# Antibody substitutions at the surface of a TubC docking domain protein

Target, a TubC N-terminal docking domain-containing protein from Actinomycetota: MQIHVEEQNHLDDLLAFLRRIGCIALRVDGSTLEVHVPETTNERAERLELRAYLSSWQARHPEAETKLLS

Starting antibody Fv: VH: EVQLVESGGGLVQPGGSLRLSCAASGFTSRVYEYHWVRQAPGKGLEWVASIHSRTGDTYYADSVKGRFTISADTSKNTAYLQMNSLRAEDTAVYYCARTDFLTGALSELQYWGQGTLVTVSS VL: DIQMTQSPSSLSASVGDRVTITCRASQSIYNYLAWYQQKPGKAPKLLIYSASSLQSGVPSRFSGSRSGTDFTLTISSLQPEDFATYYCQQGGDLSKTIITFGQGTKVEIK

This is the structural model for those sequences.
Amino acid sequence: MQIHVEEQNHLDDLLAFLRRIGCIALRVDGSTLEVHVPETTNERAERLELRAYLSSWQARHPEAETKLLS
Amino acid sequence: EVQLVESGGGLVQPGGSLRLSCAASGFTSRVYEYHWVRQAPGKGLEWVASIHSRTGDTYYADSVKGRFTISADTSKNTAYLQMNSLRAEDTAVYYCARTDFLTGALSELQYWGQGTLVTVSS
Amino acid sequence: DIQMTQSPSSLSASVGDRVTITCRASQSIYNYLAWYQQKPGKAPKLLIYSASSLQSGVPSRFSGSRSGTDFTLTISSLQPEDFATYYCQQGGDLSKTIITFGQGTKVEIK
Repeated sequence: MQIHVEEQNHLDDLLAFLRRIGCIALRVDGSTLEVHVPETTNERAERLELRAYLSSWQARHPEAETKLLS
Repeated sequence: EVQLVESGGGLVQPGGSLRLSCAASGFTSRVYEYHWVRQAPGKGLEWVASIHSRTGDTYYADSVKGRFTISADTSKNTAYLQMNSLRAEDTAVYYCARTDFLTGALSELQYWGQGTLVTVSS
Repeated sequence: DIQMTQSPSSLSASVGDRVTITCRASQSIYNYLAWYQQKPGKAPKLLIYSASSLQSGVPSRFSGSRSGTDFTLTISSLQPEDFATYYCQQGGDLSKTIITFGQGTKVEIK
């Protein structure tokens, strides 16, 4: 799954956040992360769990602009 | 009912060793961290160590690096703190704390035990 | 390393007073700040997470706010049960998982 992040400082912070939670996260370019949530039962469960993590991060960065891509 | 219960505190000589345990019960989160936080008599809170449930990554305060080891046994829902080369300044109440990530927490210590006293004295 | 400067170290106030406690971080920590209450002989209790979010079961007279690296805990109308020591805690260095507490603020009720 990919996440688009508008600002570089927010992208770096989100990358560190996802890795600390235990996700596999990589920068694919200057505005995009590739993310995998390990040990989920299917793609729907993985996507729901990632949305929960993003919601927690977004609460700490209310000014940030992010989009979960398909 | 979630609960954390510390044990293993006591009186120990300088240079000695002690192992603390933190038994967890009633938790349902699959991704979490255990933390040890200590409080010397009449003093403030000091973070000591943390361990991540999924990655096994460990983190230590500079004051305890090389002397203390945090570990966890996820099958027993228990965290441990092995304390070696103990010093008088390690005298404190040691609290176990826990962060459950799926509840919206990240670095917040949501759950705390009642503490166990460690006294390092001749 | 991120350092937290908490003030005041102690205060006395009357029931019904508005009480304000502050923490300043030595660098940006975004909203990675929590507030704890500790009563004598007891473990700390989480009050506020993400700088301003109220933990479940915590009375609404408690609130948190952020302005840059300055963080504030406010008790809008002090109650007798609010006699305690309060701590801020940062976790803004995610790459190192370093946790730092402020020195604490003892609140005494006149």

The site is largely helical. The heavy chain meets target Arg20, Ile21, Glu49, Tyr53 and the loop around Pro38, while the light chain covers target Asp13, Ala16 and His61. Both reach target Phe17 and Arg60.

Antibody residues are marked heavy or light and numbered sequentially along each chain. All structures and binding effects here are predicted by computation, not measured in a laboratory.

## CDR-L3 and the heavy-chain loops

The first design changes light glycine 91, a CDR-L3 residue with no stable target contact, to aspartate. The substitution is a predicted improvement over the starting antibody and is carried forward as the baseline. Light Asp91 makes no stable contact either, so the effect is probably indirect. Elsewhere, heavy Arg54 gains a salt bridge to target Glu39, and light Ser50 settles against target Arg60.

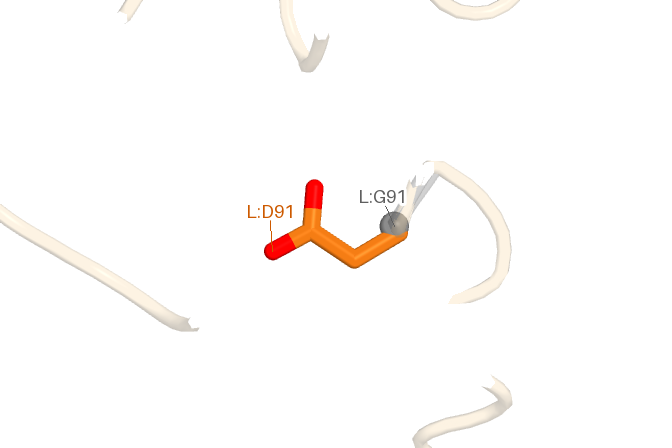
Light glycine 91 (gray) to aspartate (orange), with no target residue (blue in other close-ups) near enough to draw. Here and below, any dashes link polar atoms that lie close in one sampled model; only those that persist from model to model count as bonds in the text.

Heavy tyrosine 59 to valine and heavy serine 107 to isoleucine alter residues that graze target Arg20. This design is predicted to bind more weakly than the baseline. Heavy Val59 loses the contact and heavy Ile107 remains marginal. Losing the aromatic ring may matter, but the effects cannot be separated.

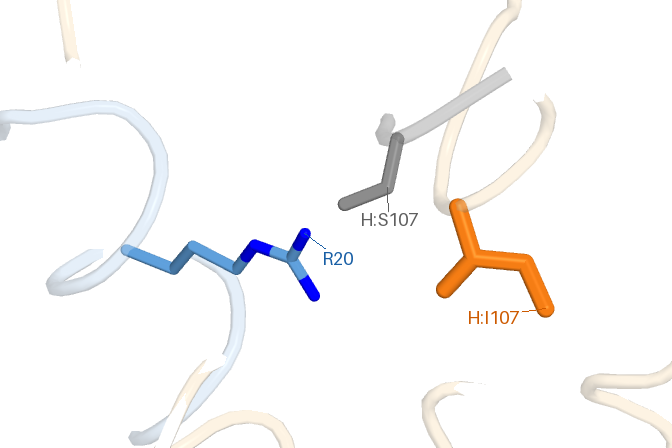
Heavy serine 107 to isoleucine, beside target Arg20.

Heavy histidine 52 to asparagine replaces a CDR-H2 ring that rests on target Ile21 and hydrogen-bonds to the backbone of Arg20 and Ile21. With asparagine in place, predicted binding falls. Only the bond to target Arg20 survives, suggesting that the Ile21 contacts are valuable.

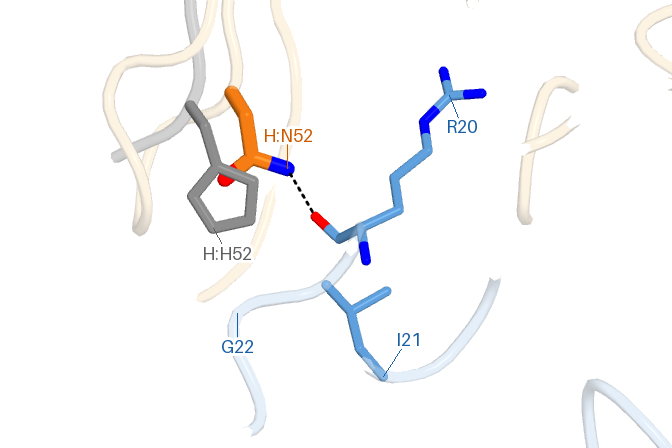
Heavy histidine 52 to asparagine, with target Arg20, Ile21 and Gly22.

Heavy leucine 106 to tryptophan enlarges a CDR-H3 side chain nestled among target Phe17, Arg20 and Ile21. In computed binding, the variant greatly underperforms the baseline. No reliable bound structure emerges, and the indole is probably too bulky for this space.

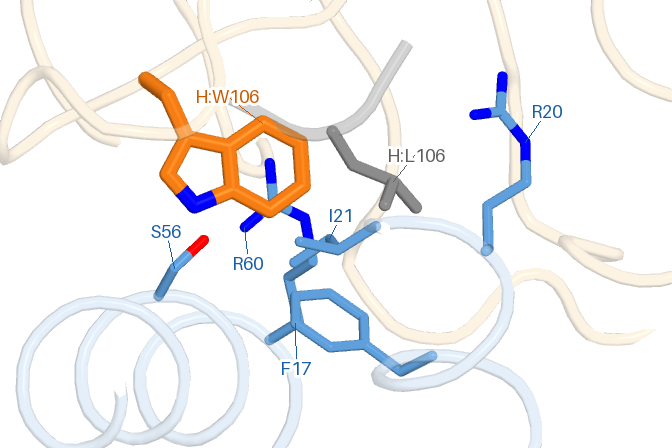
Heavy leucine 106 to tryptophan, overlaid on the earlier pose with target Phe17, Arg20, Ile21 and Arg60.

Heavy leucine 106 to threonine puts a smaller, polar residue against the same patch. This variant should bind less tightly than the baseline. Threonine keeps target Phe17 and both touches and hydrogen-bonds to Arg60, but gives up Arg20 and Ile21. The new bond apparently cannot replace leucine's nonpolar fit.

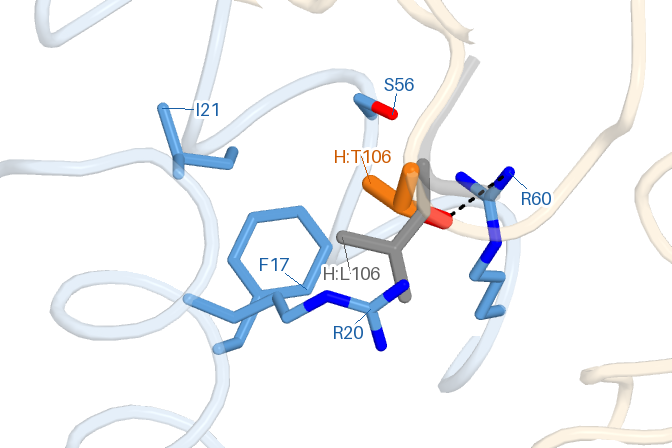
Heavy leucine 106 to threonine, with target Phe17, Arg20, Ile21 and Arg60.

Heavy histidine 52 to tyrosine is paired with heavy glutamate 108 to aspartate. The histidine engages target Arg20 and Ile21, and the glutamate forms a salt bridge with target Arg60. The variant is expected to fall far short of the baseline. Its placement is uncertain, and either crowding by tyrosine or aspartate's shorter reach could be responsible.

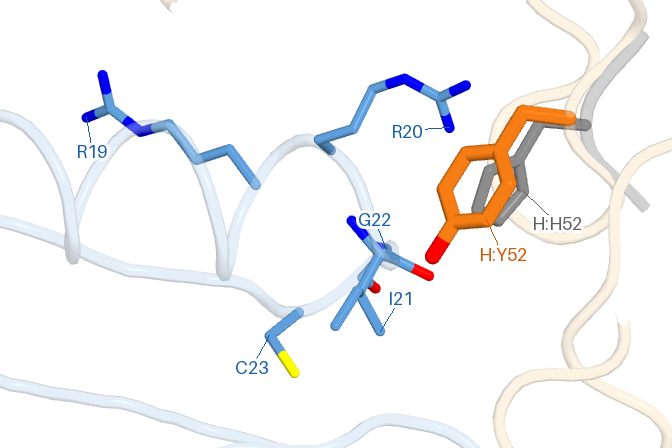
Heavy histidine 52 to tyrosine, overlaid on the earlier pose with target Arg19 through Cys23.

Heavy histidine 52 to phenylalanine exchanges the ring that bonds to the target backbone for a hydrocarbon one. The substitution is a predicted setback for binding. Phenylalanine still lies against target Ile21 but makes no hydrogen bond. Asparagine also loses the bond to the Ile21 backbone, which may explain the preference for histidine.

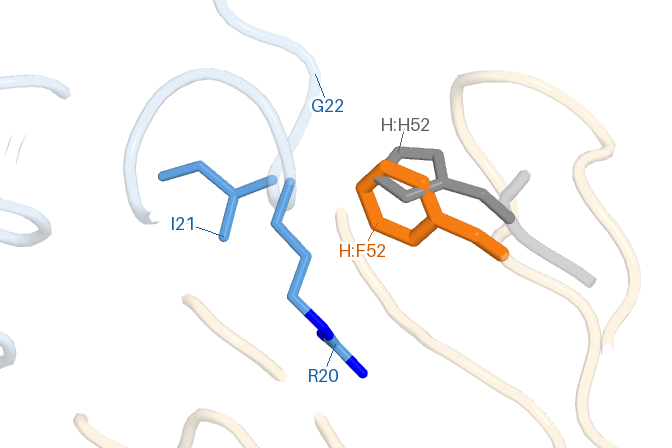
Heavy histidine 52 to phenylalanine, with target Arg20, Ile21 and Gly22.

## The CDR-L1 tyrosines

Heavy threonine 55 to methionine accompanies light tyrosine 32 to isoleucine. The threonine skims target Gly22, while the tyrosine hydrogen-bonds to target Asp13 and lies against Asp13, Phe17 and Arg60. This design is modelled to bind far more weakly than the baseline. It yields no dependable complex. Loss of the well-connected tyrosine is the likelier cause, although methionine may contribute.

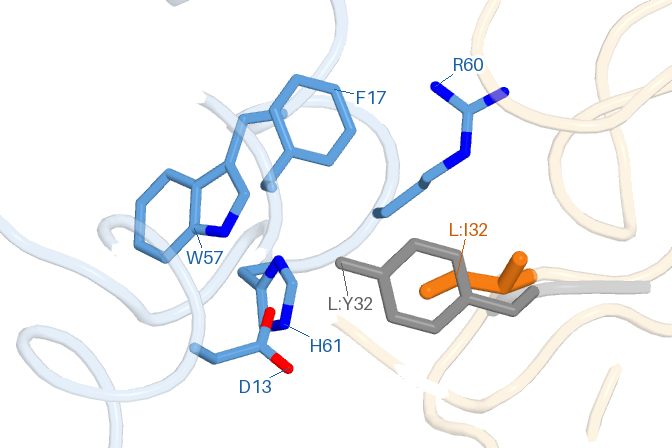
Light tyrosine 32 to isoleucine, overlaid on the earlier pose with target Asp13, Phe17, Arg60 and His61.

The next design combines heavy glutamine 110 to leucine with light tyrosine 30 to glycine. The glutamine has no lasting target contact, and the tyrosine rests on target His61. With both substitutions in place, computed binding falls. Neither new residue holds a contact, so uncovering His61 is a plausible cause, though it is not isolated here.

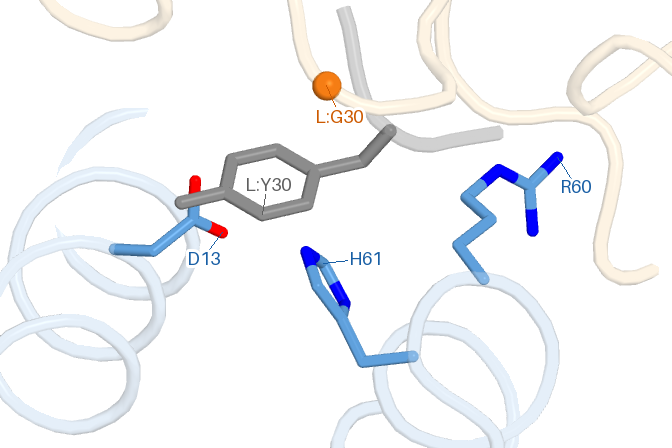
Light tyrosine 30 to glycine, with target Asp13, Arg60 and His61.

## Around target Arg20 and Arg60

Heavy serine 107 to asparagine lengthens a polar residue at the fringe of target Arg20. The variant's predicted binding roughly parallels the baseline, and serine is retained. Asparagine gains a hydrogen bond to Arg20, whose benefit may be offset by the cost of displacing water.

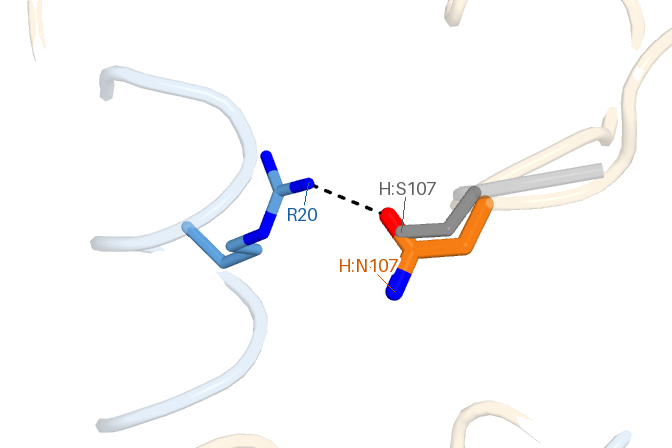
Heavy serine 107 to asparagine, beside target Arg20.

Heavy tyrosine 59 to tryptophan comes with light tyrosine 49 to arginine, a framework substitution. The tyrosines brush target Arg20 and Arg60, respectively. This variant should bind far more tightly than the baseline, and both substitutions join light Asp91 in the new baseline.

Heavy Trp59 now lies against target Arg20, while light Arg49 remains peripheral to Arg60. A broad indole suits arginine's flat, charged group and may explain the gain, but neither substitution is tested alone. Meanwhile, heavy His52 loses its bond to the Arg20 backbone, and light Ser50 shifts from target Arg60 to Ala59.

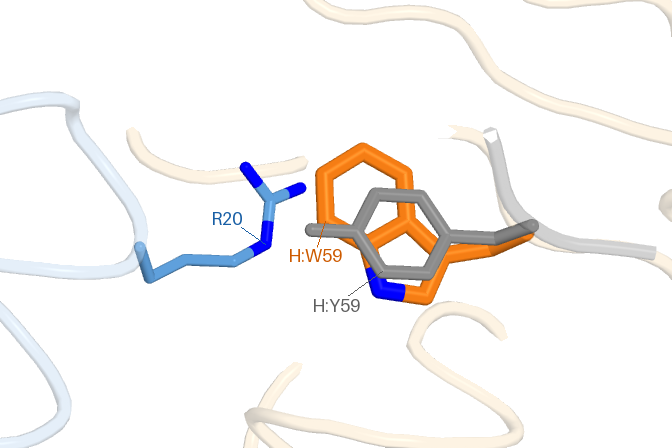
Heavy tyrosine 59 to tryptophan, beside target Arg20.

Heavy arginine 54 to glycine and heavy glutamate 108 to lysine replace, respectively, a contact with target Pro38 and the salt-bridge partner of target Arg60. Given this pair, binding is expected to fall far below the baseline. The complex cannot be placed reliably. Repulsion between lysine and Arg60 is a likely factor, and glycine may also loosen CDR-H2.

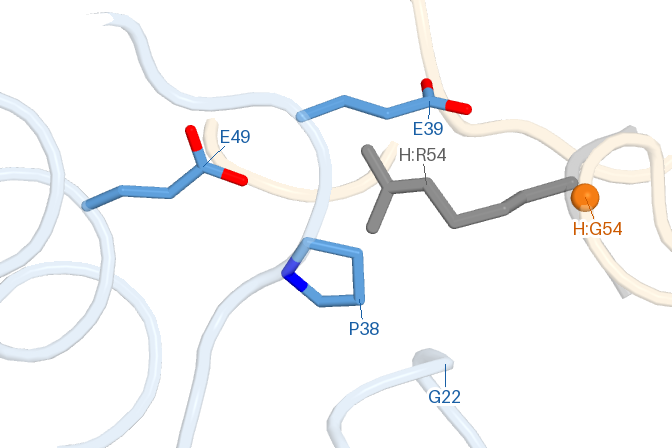
Heavy arginine 54 to glycine, overlaid on the earlier pose with target Gly22, Pro38, Glu39 and Glu49.

## The helix end at target Arg60 and His61

Light tyrosine 30 to serine removes the ring that covers target His61. The substitution is a large predicted setback for binding. Serine scarcely reaches His61, and new contacts between light Thr97 and target Arg20 do not compensate. This single substitution suggests that the ring's packing matters.

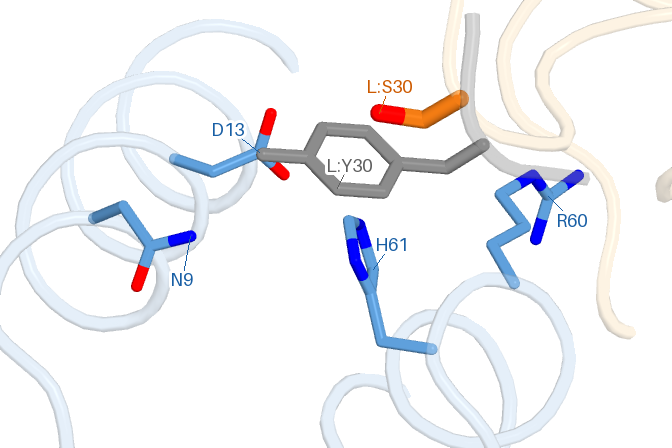
Light tyrosine 30 to serine, with target Asn9, Asp13, Arg60 and His61.

Light tyrosine 30 to tryptophan and light serine 50 to aspartate change residues touching target His61 and Ala59, respectively. This design is predicted to bind more weakly than the baseline. Light Trp30 keeps His61 and adds target Asn9 and His10, while light Asp50 forms a salt bridge with target Arg60. These added contacts do not explain the decline, and neither substitution can be singled out.

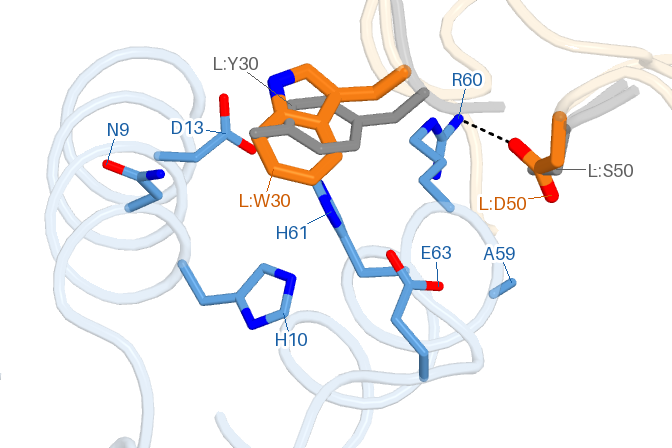
Light tyrosine 30 to tryptophan and light serine 50 to aspartate, with target Asn9, His10, Ala59, Arg60 and His61.

Light tyrosine 30 to glycine is combined with light asparagine 31 to tyrosine. The original tyrosine covers target His61, and the asparagine touches target Arg60 and shares a backbone hydrogen bond with it. With these substitutions, modelled binding falls sharply. Light Tyr31 sits against target Arg60 and Pro62, but light Gly30 makes no stable contact. A ring at the neighboring position apparently cannot replace the one on His61.

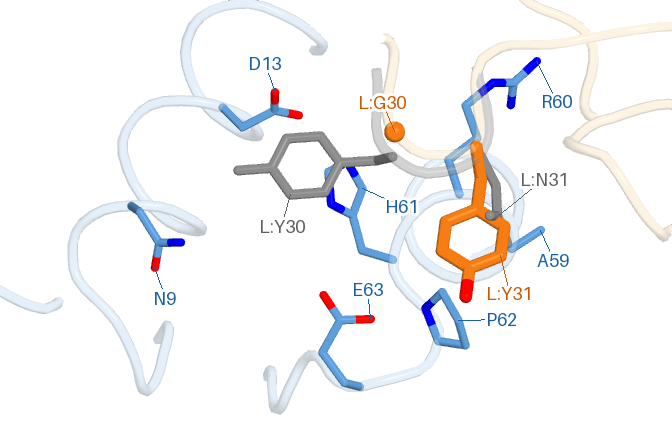
Light tyrosine 30 to glycine and light asparagine 31 to tyrosine, with target Arg60, His61 and Pro62.

Heavy glutamate 108 to tyrosine exchanges the acid paired with target Arg60 for a neutral ring. In predicted binding, the variant greatly underperforms the baseline. No trustworthy bound arrangement results. Together with the aspartate and lysine designs, this suggests that the position needs both negative charge and glutamate's reach.

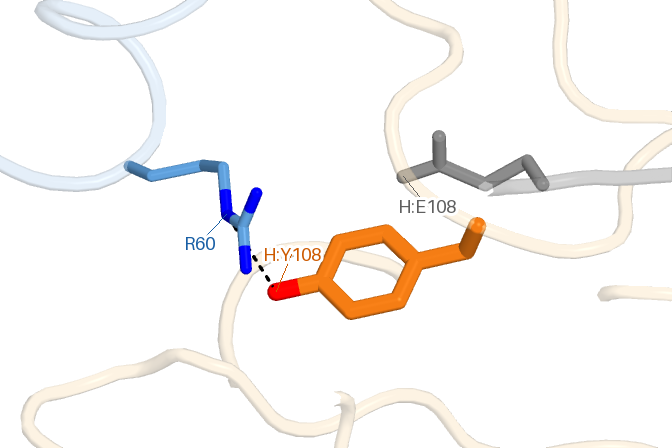
Heavy glutamate 108 to tyrosine, overlaid on the earlier pose with target Arg60.

## The whole interface

The best design overall carries light glycine 91 to aspartate, heavy tyrosine 59 to tryptophan and light tyrosine 49 to arginine. It is predicted to bind far better than the starting antibody, with moderate confidence in the modelled interface.

Final sequence: VH: EVQLVESGGGLVQPGGSLRLSCAASGFTSRVYEYHWVRQAPGKGLEWVASIHSRTGDTWYADSVKGRFTISADTSKNTAYLQMNSLRAEDTAVYYCARTDFLTGALSELQYWGQGTLVTVSS VL: DIQMTQSPSSLSASVGDRVTITCRASQSIYNYLAWYQQKPGKAPKLLIRSASSLQSGVPSRFSGSRSGTDFTLTISSLQPEDFATYYCQQDGDLSKTIITFGQGTKVEIK

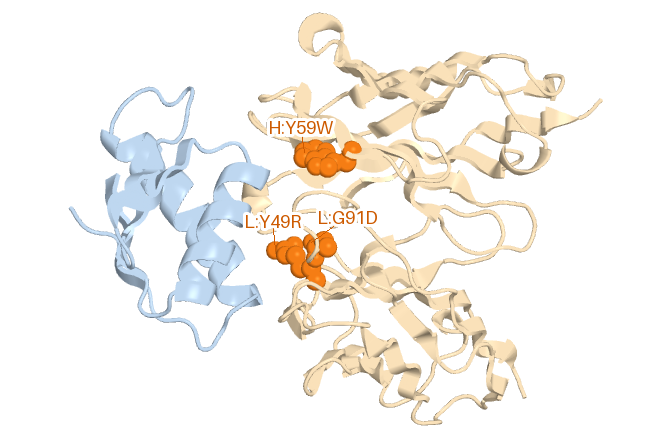
The final complex, with the target pale blue, the antibody pale orange and side chains that differ from the start as orange spheres.

The predictions favor a medium-sized nonpolar residue, heavy Leu106, against target Phe17 and Ile21, and a compact hydrogen-bonding ring, heavy His52, at the Ile21 backbone. They favor a long acid, heavy Glu108, opposite target Arg60, and light Tyr30 over target His61. Paired substitutions more tentatively support light Tyr32 at target Asp13 and Phe17, and a broad aromatic residue, heavy Trp59, on target Arg20 together with light Arg49. Light Asp91 appears to help indirectly.

The predictions disfavor bulky or small polar residues at heavy 106, small residues at light 30, and the tested replacements of heavy His52 and Glu108. Preserving these fits appears to matter more than adding a hydrogen bond or salt bridge nearby.